# Designing a minibinder against a bacterial nucleotidyltransferase

The site on this bacterial nucleotidyltransferase poses a problem of mixed chemistry. Its helices expose phenylalanines among arginines and carboxylates, so a binder must cover greasy patches without stranding the charges beside them. Our 90-residue minibinder approaches it with two helices. Every structure and binding effect here is a computational prediction, not a measurement.

Target sequence: MASLARAVERLKAALERPKDEFIRDSAIQRFEFTFELAWKTLKTFLELQGLEARSPRAAIRGAFQVGLLPEDPFWLEMLELRNLTNHTYDEALAERIYAELPKALERFQELLRRLEEPA

Starting binder: SRIRYQFRLTANAVLTEFLDDDDDDDDDDEEVAEEVLDFLDAQDEAMEAVAKDENITAESVASVIVSSLESKGNESIVRLFKERFRDALA

Predicted starting complex, target first:
Amino acid sequence: MASLARAVERLKAALERPKDEFIRDSAIQRFEFTFELAWKTLKTFLELQGLEARSPRAAIRGAFQVGLLPEDPFWLEMLELRNLTNHTYDEALAERIYAELPKALERFQELLRRLEEPA
Amino acid sequence: SRIRYQFRLTANAVLTEFLDDDDDDDDDDEEVAEEVLDFLDAQDEAMEAVAKDENITAESVASVIVSSLESKGNESIVRLFKERFRDALA
Repeated sequence: MASLARAVERLKAALERPKDEFIRDSAIQRFEFTFELAWKTLKTFLELQGLEARSPRAAIRGAFQVGLLPEDPFWLEMLELRNLTNHTYDEALAERIYAELPKALERFQELLRRLEEPA
Repeated sequence: SRIRYQFRLTANAVLTEFLDDDDDDDDDDEEVAEEVLDFLDAQDEAMEAVAKDENITAESVASVIVSSLESKGNESIVRLFKERFRDALA
């Protein structure tokens, strides 16, 4: 939980800096790491509800099911972006991933807000 | 450029090693996450150095990262980074 908030803040900081190739590559790495923390947080939340999620996709769908997250298809798109980060030696692919990161930041911030709210 | 490529390869290798260690299920997840976050802070210091210096080399970027991690006492991640950086130069 605290690590997720730190990770989201580091992603935000990278996206607020003037873009260059180092910042772009760092932001992509921060997205990958933040996404890993996010889905593991969803998994833990679901386990406290008596539900099991053994994959990022299952954790995201479970979070939709229990109402932690709205049914926003971009969460599943982020899983696809995360899978692409393992192959981003291609500059054009890195640029496409980077363009999506402001939307990803918004989703991570929304998750943090929902986790801090009383049920 | 070649500096960006070497940096991406090294940073990816370090992050992948830390993320793949979750087979342990031993729930050091918070400690592992803290080490990765310190690595990200070291990257920020490296990016500031790049912005200020026109003669950046892969070694100078690596030196900034090592100095930041050592100042935080993260000796295991420093060793891993140096190994992966050496591998990336080969």

Each trial makes substitutions in the baseline, the best binder so far, and is compared with it.

## Trial 1: p.Asp44Phe

The p.Asp44Phe variant is predicted to keep the strength of the baseline. On the binder's second helix, Asp44 forms a salt bridge with target Arg30. The ring instead lies against target Ala14, Arg17, Ile23, Ser26 and Arg30, so added packing may repay the lost charge pair.

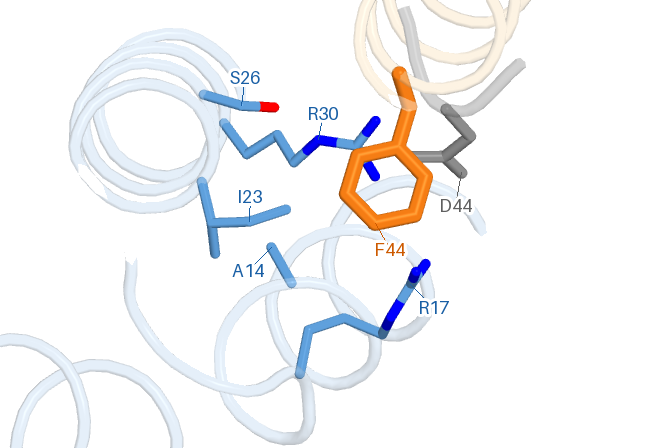
Close-up of p.Asp44Phe with target Ala14, Arg17, Ile23, Ser26 and Arg30, showing the old side chain in gray, the new in orange and target residues in blue. Each close-up shows one of several predicted models, with close polar atoms joined by dashes; only those that persist from model to model count as bonds in the text.

## Trial 2: p.Asp44Gly/p.Val50Glu

Given p.Asp44Gly/p.Val50Glu, we would expect diminished binding. No reliable pose emerges, so the new contacts are unknown. Glycine forfeits the bridge to target Arg30 and tends to loosen helices, while glutamate puts a charge where valine covers target Phe22. Either could be responsible.

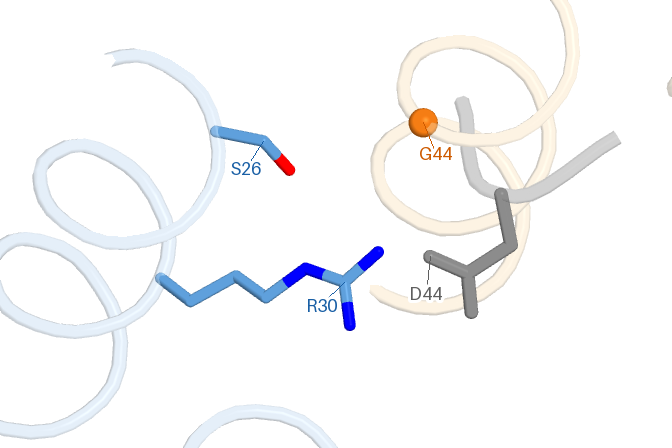
Position 44 in p.Asp44Gly, with target Ser26 and Arg30.

## Trial 3: p.Val36Ala/p.Glu48Arg

With p.Val36Ala/p.Glu48Arg, the modelled binder engages the target much as before. Alanine still reaches target Phe33. Arg48 brings a like charge near target Arg17, which the glutamate only grazes, but a new bridge from binder Asp41 to target Arg30 may compensate.

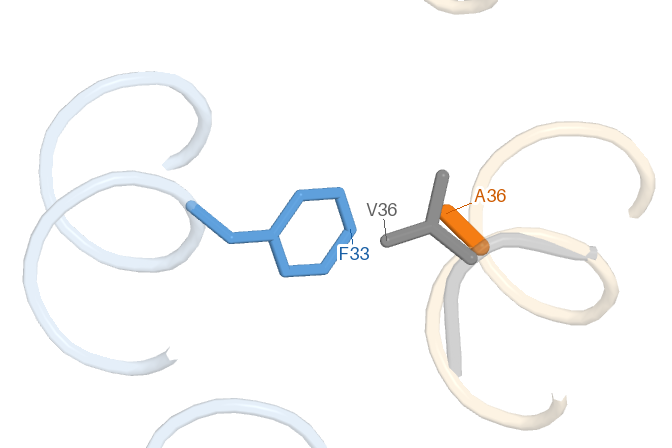
The p.Val36Ala substitution beside target Phe33.

## Trial 4: p.Asp41Gly/p.Gln43Ala

The p.Asp41Gly/p.Gln43Ala variant loses predicted strength against the baseline, and its placement is uncertain. The substitutions remove Asp41's salt bridge to target Arg10 and Gln43's hydrogen bond to target Gln29. Those losses, or a glycine within the second helix, could explain the result.

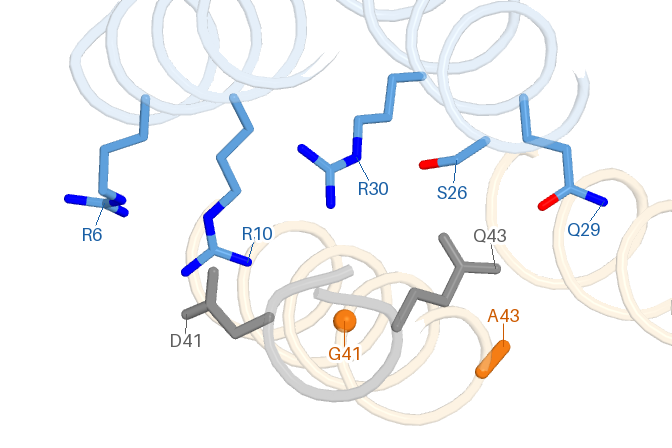
The p.Asp41Gly/p.Gln43Ala pair with target Arg6, Arg10, Ser26, Gln29 and Arg30.

## Trial 5: p.Phe7Tyr/p.Leu9Phe

For p.Phe7Tyr/p.Leu9Phe, expected binding is essentially unaltered. On the binder's first helix, tyrosine preserves the aromatic contact with target Phe22. Leu9 only brushes target Tyr89 and Phe9 finds no lasting partner, so the extra bulk apparently goes unused.

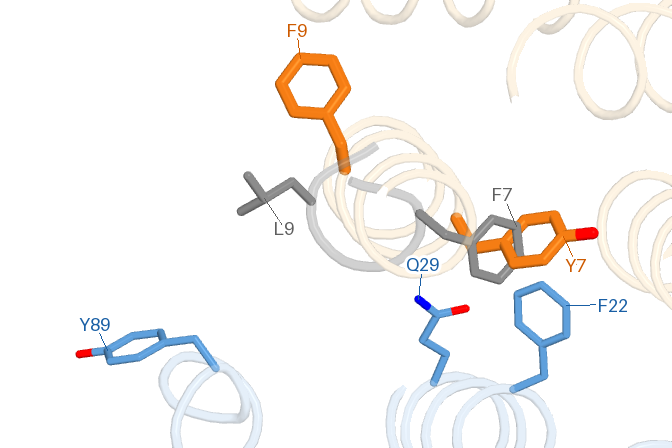
The p.Phe7Tyr/p.Leu9Phe pair with target Phe22, Gln29 and Tyr89.

## Trial 6: p.Asn12His/p.Glu17Ala

Carrying p.Asn12His/p.Glu17Ala, the binder is predicted to bind more readily, and this becomes the baseline. Asn12 merely skims target Gln29 and Glu32, whereas histidine rests against target Asn86 and hydrogen-bonds to it. Binder position 17 makes no persistent contact in either form. The polar ring is thus the likelier contributor, though it is not tested alone.

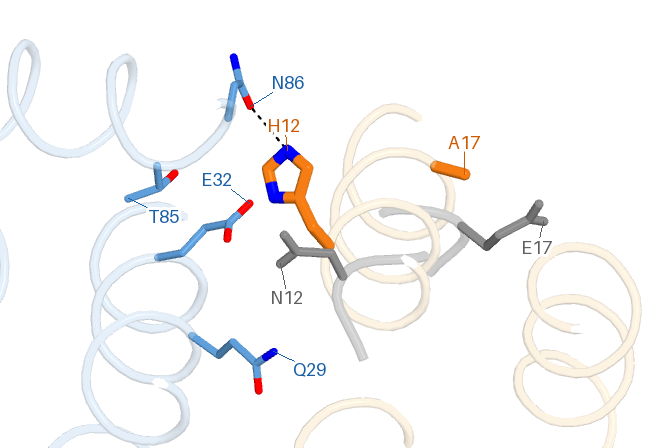
The p.Asn12His/p.Glu17Ala pair with target Gln29, Glu32, Thr85 and Asn86.

## Trial 7: p.Glu30Met/p.Glu34Tyr

The computed interaction of p.Glu30Met/p.Glu34Tyr is about as strong as the baseline's. Methionine gives up hydrogen bonds to target Met1 and Ser3, and tyrosine trades bonds to target Ser3 and Arg6 for packing against Ser3. Binder Asp29 gains a bridge to target Lys40, perhaps offsetting the losses.

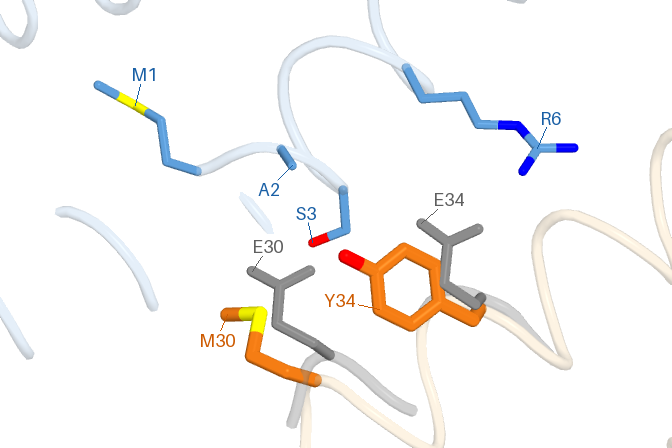
The p.Glu30Met/p.Glu34Tyr pair with target Met1, Ala2, Ser3 and Arg6.

## Trial 8: p.Leu15Ile/p.Asp38Asn

Given p.Leu15Ile/p.Asp38Asn, we would expect improved binding, and both are carried forward. In the baseline, Leu15 makes only glancing contact with target Gln29 and Glu32; isoleucine settles against target Phe33. Asn38 replaces a salt bridge to target Arg6 with a hydrogen bond. Better hydrophobic fit is a plausible cause, but the effects are not separated.

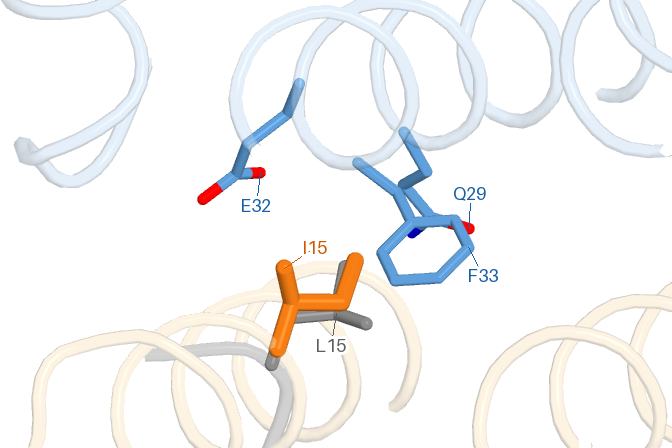
The p.Leu15Ile substitution with target Gln29, Glu32 and Phe33.

## Trial 9: p.Asp44Ala

With p.Asp44Ala, the modelled binder binds less readily. Aspartate hydrogen-bonds to target Ser26 and pairs with target Arg30, while alanine scarcely reaches either. Since phenylalanine is tolerated in the first trial, this position seems to need a side chain that engages the surface, whether by charge or by bulk.

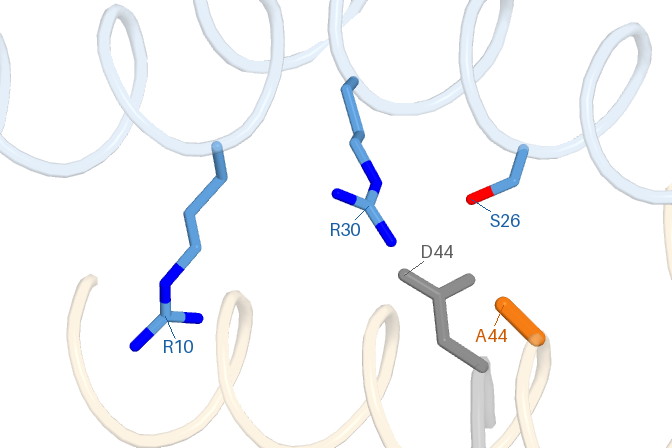
The p.Asp44Ala substitution with target Arg10, Ser26 and Arg30.

## Trial 10: p.Arg4Ala/p.Arg8Glu

The p.Arg4Ala/p.Arg8Glu variant makes a weaker predicted interaction than the baseline. Binder Arg4 bridges to target Glu21, Asp25 and Glu91, and binder Arg8 also pairs with Asp25. After substitution the binder shifts: Ala4 has no stable partner, Glu8 pairs with target Arg17, and binder His12 leaves target Asn86. The arginines probably hold the first helix on this acidic patch.

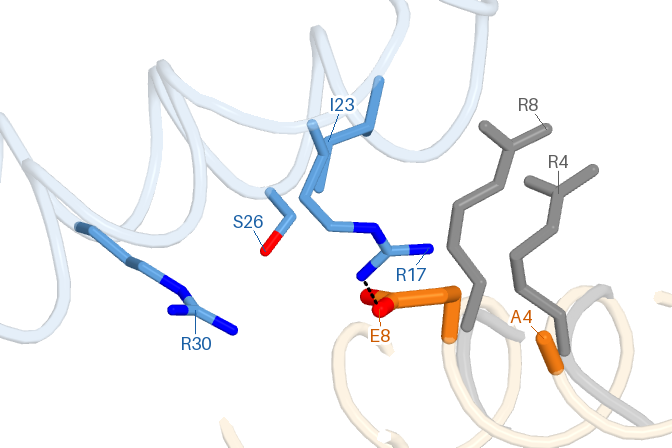
The p.Arg4Ala/p.Arg8Glu pair, with the old binder laid onto the new pose, beside target Arg17, Ile23, Ser26 and Arg30.

## Trial 11: p.Glu30Asp

For p.Glu30Asp, expected binding is about the same. The shorter acid still hydrogen-bonds to target Ser3 but lets go of the backbone of target Met1. With the earlier methionine variant, this suggests that these bonds at the target's N-terminus contribute little.

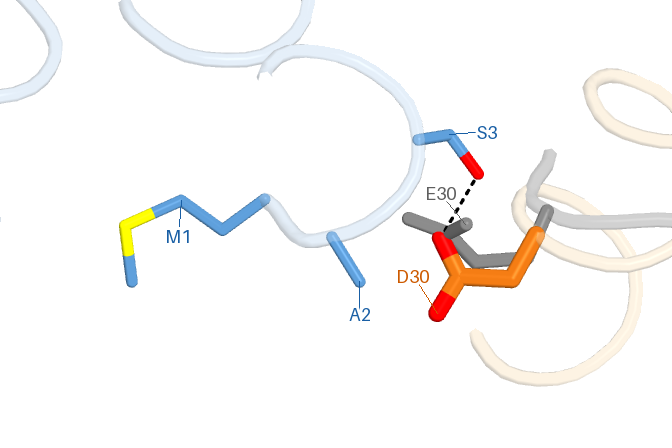
The p.Glu30Asp substitution with target Met1, Ala2 and Ser3.

## Trial 12: p.Ala51Lys

Carrying p.Ala51Lys, the binder is predicted to bind more readily, giving a new baseline. Lysine keeps alanine's contact with target Phe22 and adds a salt bridge to Asp20 in a target loop. A hydrocarbon stem with a charged tip suits these neighbors, apparently outweighing the nearby positive charge of target Arg17.

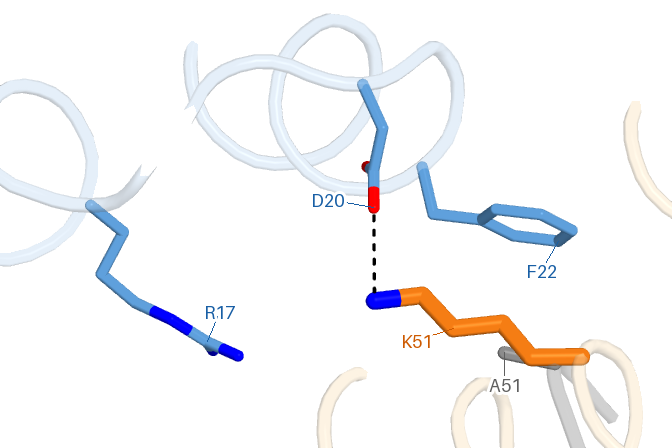
The p.Ala51Lys substitution with target Arg17, Asp20 and Phe22.

## Trial 13: p.Leu37Ala

The p.Leu37Ala variant roughly keeps the baseline's computed strength. Leucine contacts target Arg6, Ala7 and Phe33, and alanine retains Arg6 and Phe33. Binder Ala33 now also meets that phenylalanine, which may help explain why so much side chain can go.

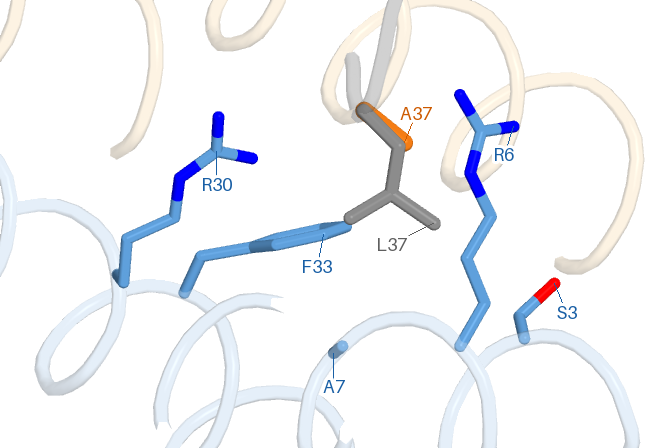
The p.Leu37Ala substitution with target Ser3, Arg6, Ala7, Arg30 and Phe33.

## Trial 14: p.Val32Leu/p.Val36Met

Given p.Val32Leu/p.Val36Met, we would expect improved binding, and the pair joins the baseline. Binder position 32 stays clear of the target, while methionine, like valine, lies against target Phe33. Elsewhere, binder Tyr5 gains a hydrogen bond to target Glu91 and binder His12 meets target Thr88. The binder may be seating differently, since the local contacts do not explain the gain.

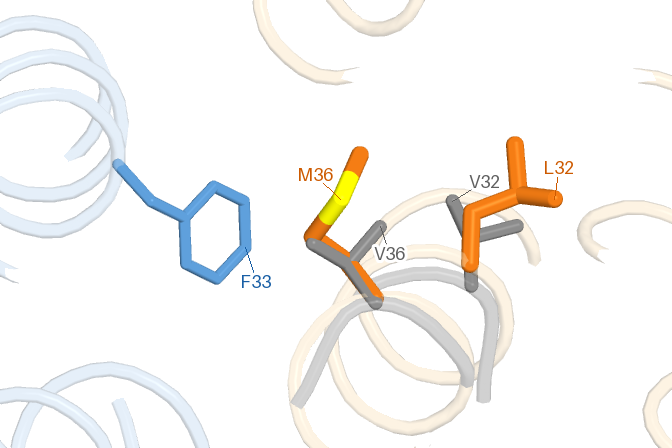
The p.Val32Leu/p.Val36Met pair with target Phe33.

## Trial 15: p.Asp29Glu/p.Gln43Leu

With p.Asp29Glu/p.Gln43Leu, the modelled binder binds more readily, and both substitutions are kept. Glu29 just reaches target Lys40, where aspartate has no regular contact. Leu43 gives up glutamine's hydrogen bond to target Gln29, and binder His12 gains contact with target Thr85. These changes offer no clear explanation, although that hydrogen bond appears dispensable.

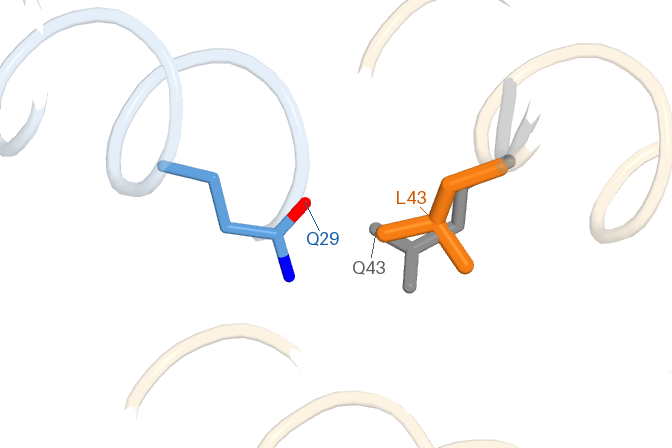
The p.Gln43Leu substitution beside target Gln29.

## Trial 16: p.Arg8Gln/p.Ala33Val

The p.Arg8Gln/p.Ala33Val variant loses predicted strength against the baseline. Arg8 bridges to target Asp25 and Glu91 and hydrogen-bonds to the backbone of target Thr88; neutral glutamine makes only faint contacts. Valine extends alanine's contact with target Leu37 to target Ser3 and Phe33. Losing the arginine is the likelier cause, consistent with the earlier variant lacking it.

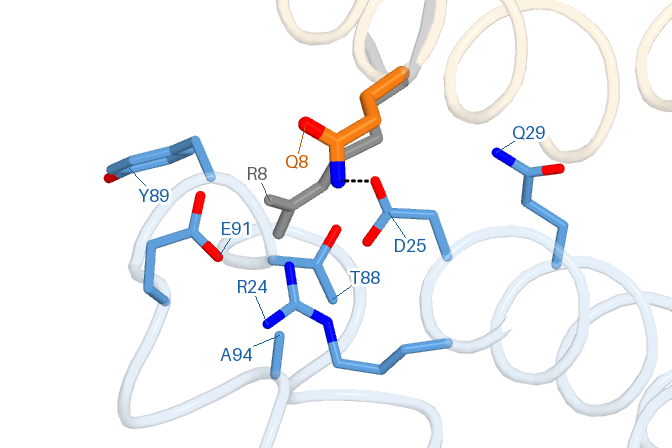
The p.Arg8Gln substitution with target Arg24, Asp25, Gln29, Thr88, Tyr89, Glu91 and Ala94.

## Trial 17: p.Tyr5Arg/p.Thr16Lys

For p.Tyr5Arg/p.Thr16Lys, expected binding is little changed. Tyrosine lies against target Tyr89 and hydrogen-bonds to target Glu91, whereas arginine hardly reaches Glu91. Lys16 exchanges threonine's hydrogen bond to target Arg82 for one to target Asn86. Added positive charge seems to bring no net benefit here.

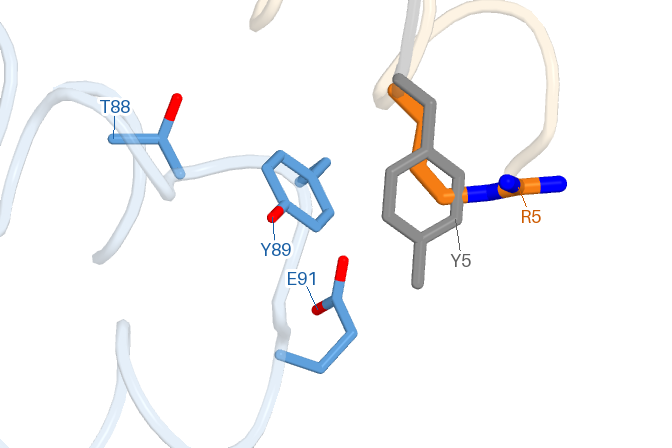
The p.Tyr5Arg substitution with target Thr88, Tyr89 and Glu91.

## What this target wants from a binder

The best design comes from trial 15 and carries p.Asn12His/p.Leu15Ile/p.Glu17Ala/p.Asp29Glu/p.Val32Leu/p.Val36Met/p.Asp38Asn/p.Gln43Leu/p.Ala51Lys. It is predicted to bind far better than the starting binder, with a confidently modelled interface.

Final binder: SRIRYQFRLTAHAVITAFLDDDDDDDDDEEELAEEMLNFLDALDEAMEAVKKDENITAESVASVIVSSLESKGNESIVRLFKERFRDALA

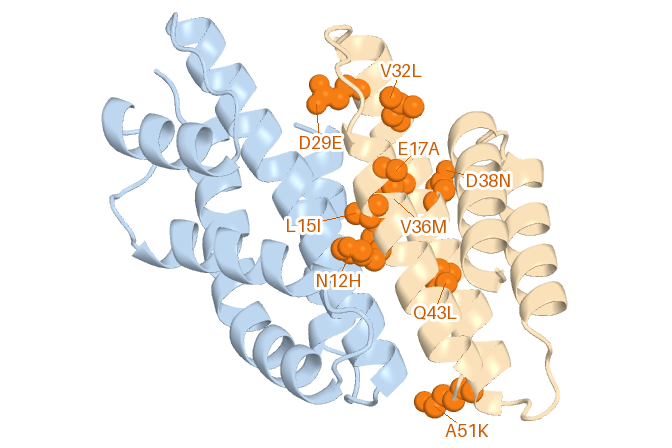
The whole final complex, with the target pale blue, the binder pale orange and side chains that differ from the start as orange spheres.

The predictions favor matching each patch's chemistry. On the binder's first helix, that means arginines at 4 and 8 facing target Asp25 and Glu91, and histidine at 12 beside target Asn86. On the second, it means acids at 41 and 44 facing target Arg10 and Arg30, although an aromatic ring can serve at 44.

Between the charges, the favored binder covers target Phe33 with Ile15, Leu19, Met36, Leu37 and Leu40, and target Phe22 with Met47, Val50 and Lys51, whose tip reaches target Asp20. Binder positions 30 and 37 tolerate change.

The predictions argue against alanine at binder position 44 and, less certainly because the substitutions come in pairs, against removing the arginines at 4 and 8, putting glycine at 41 or 44, or placing an acid at 50.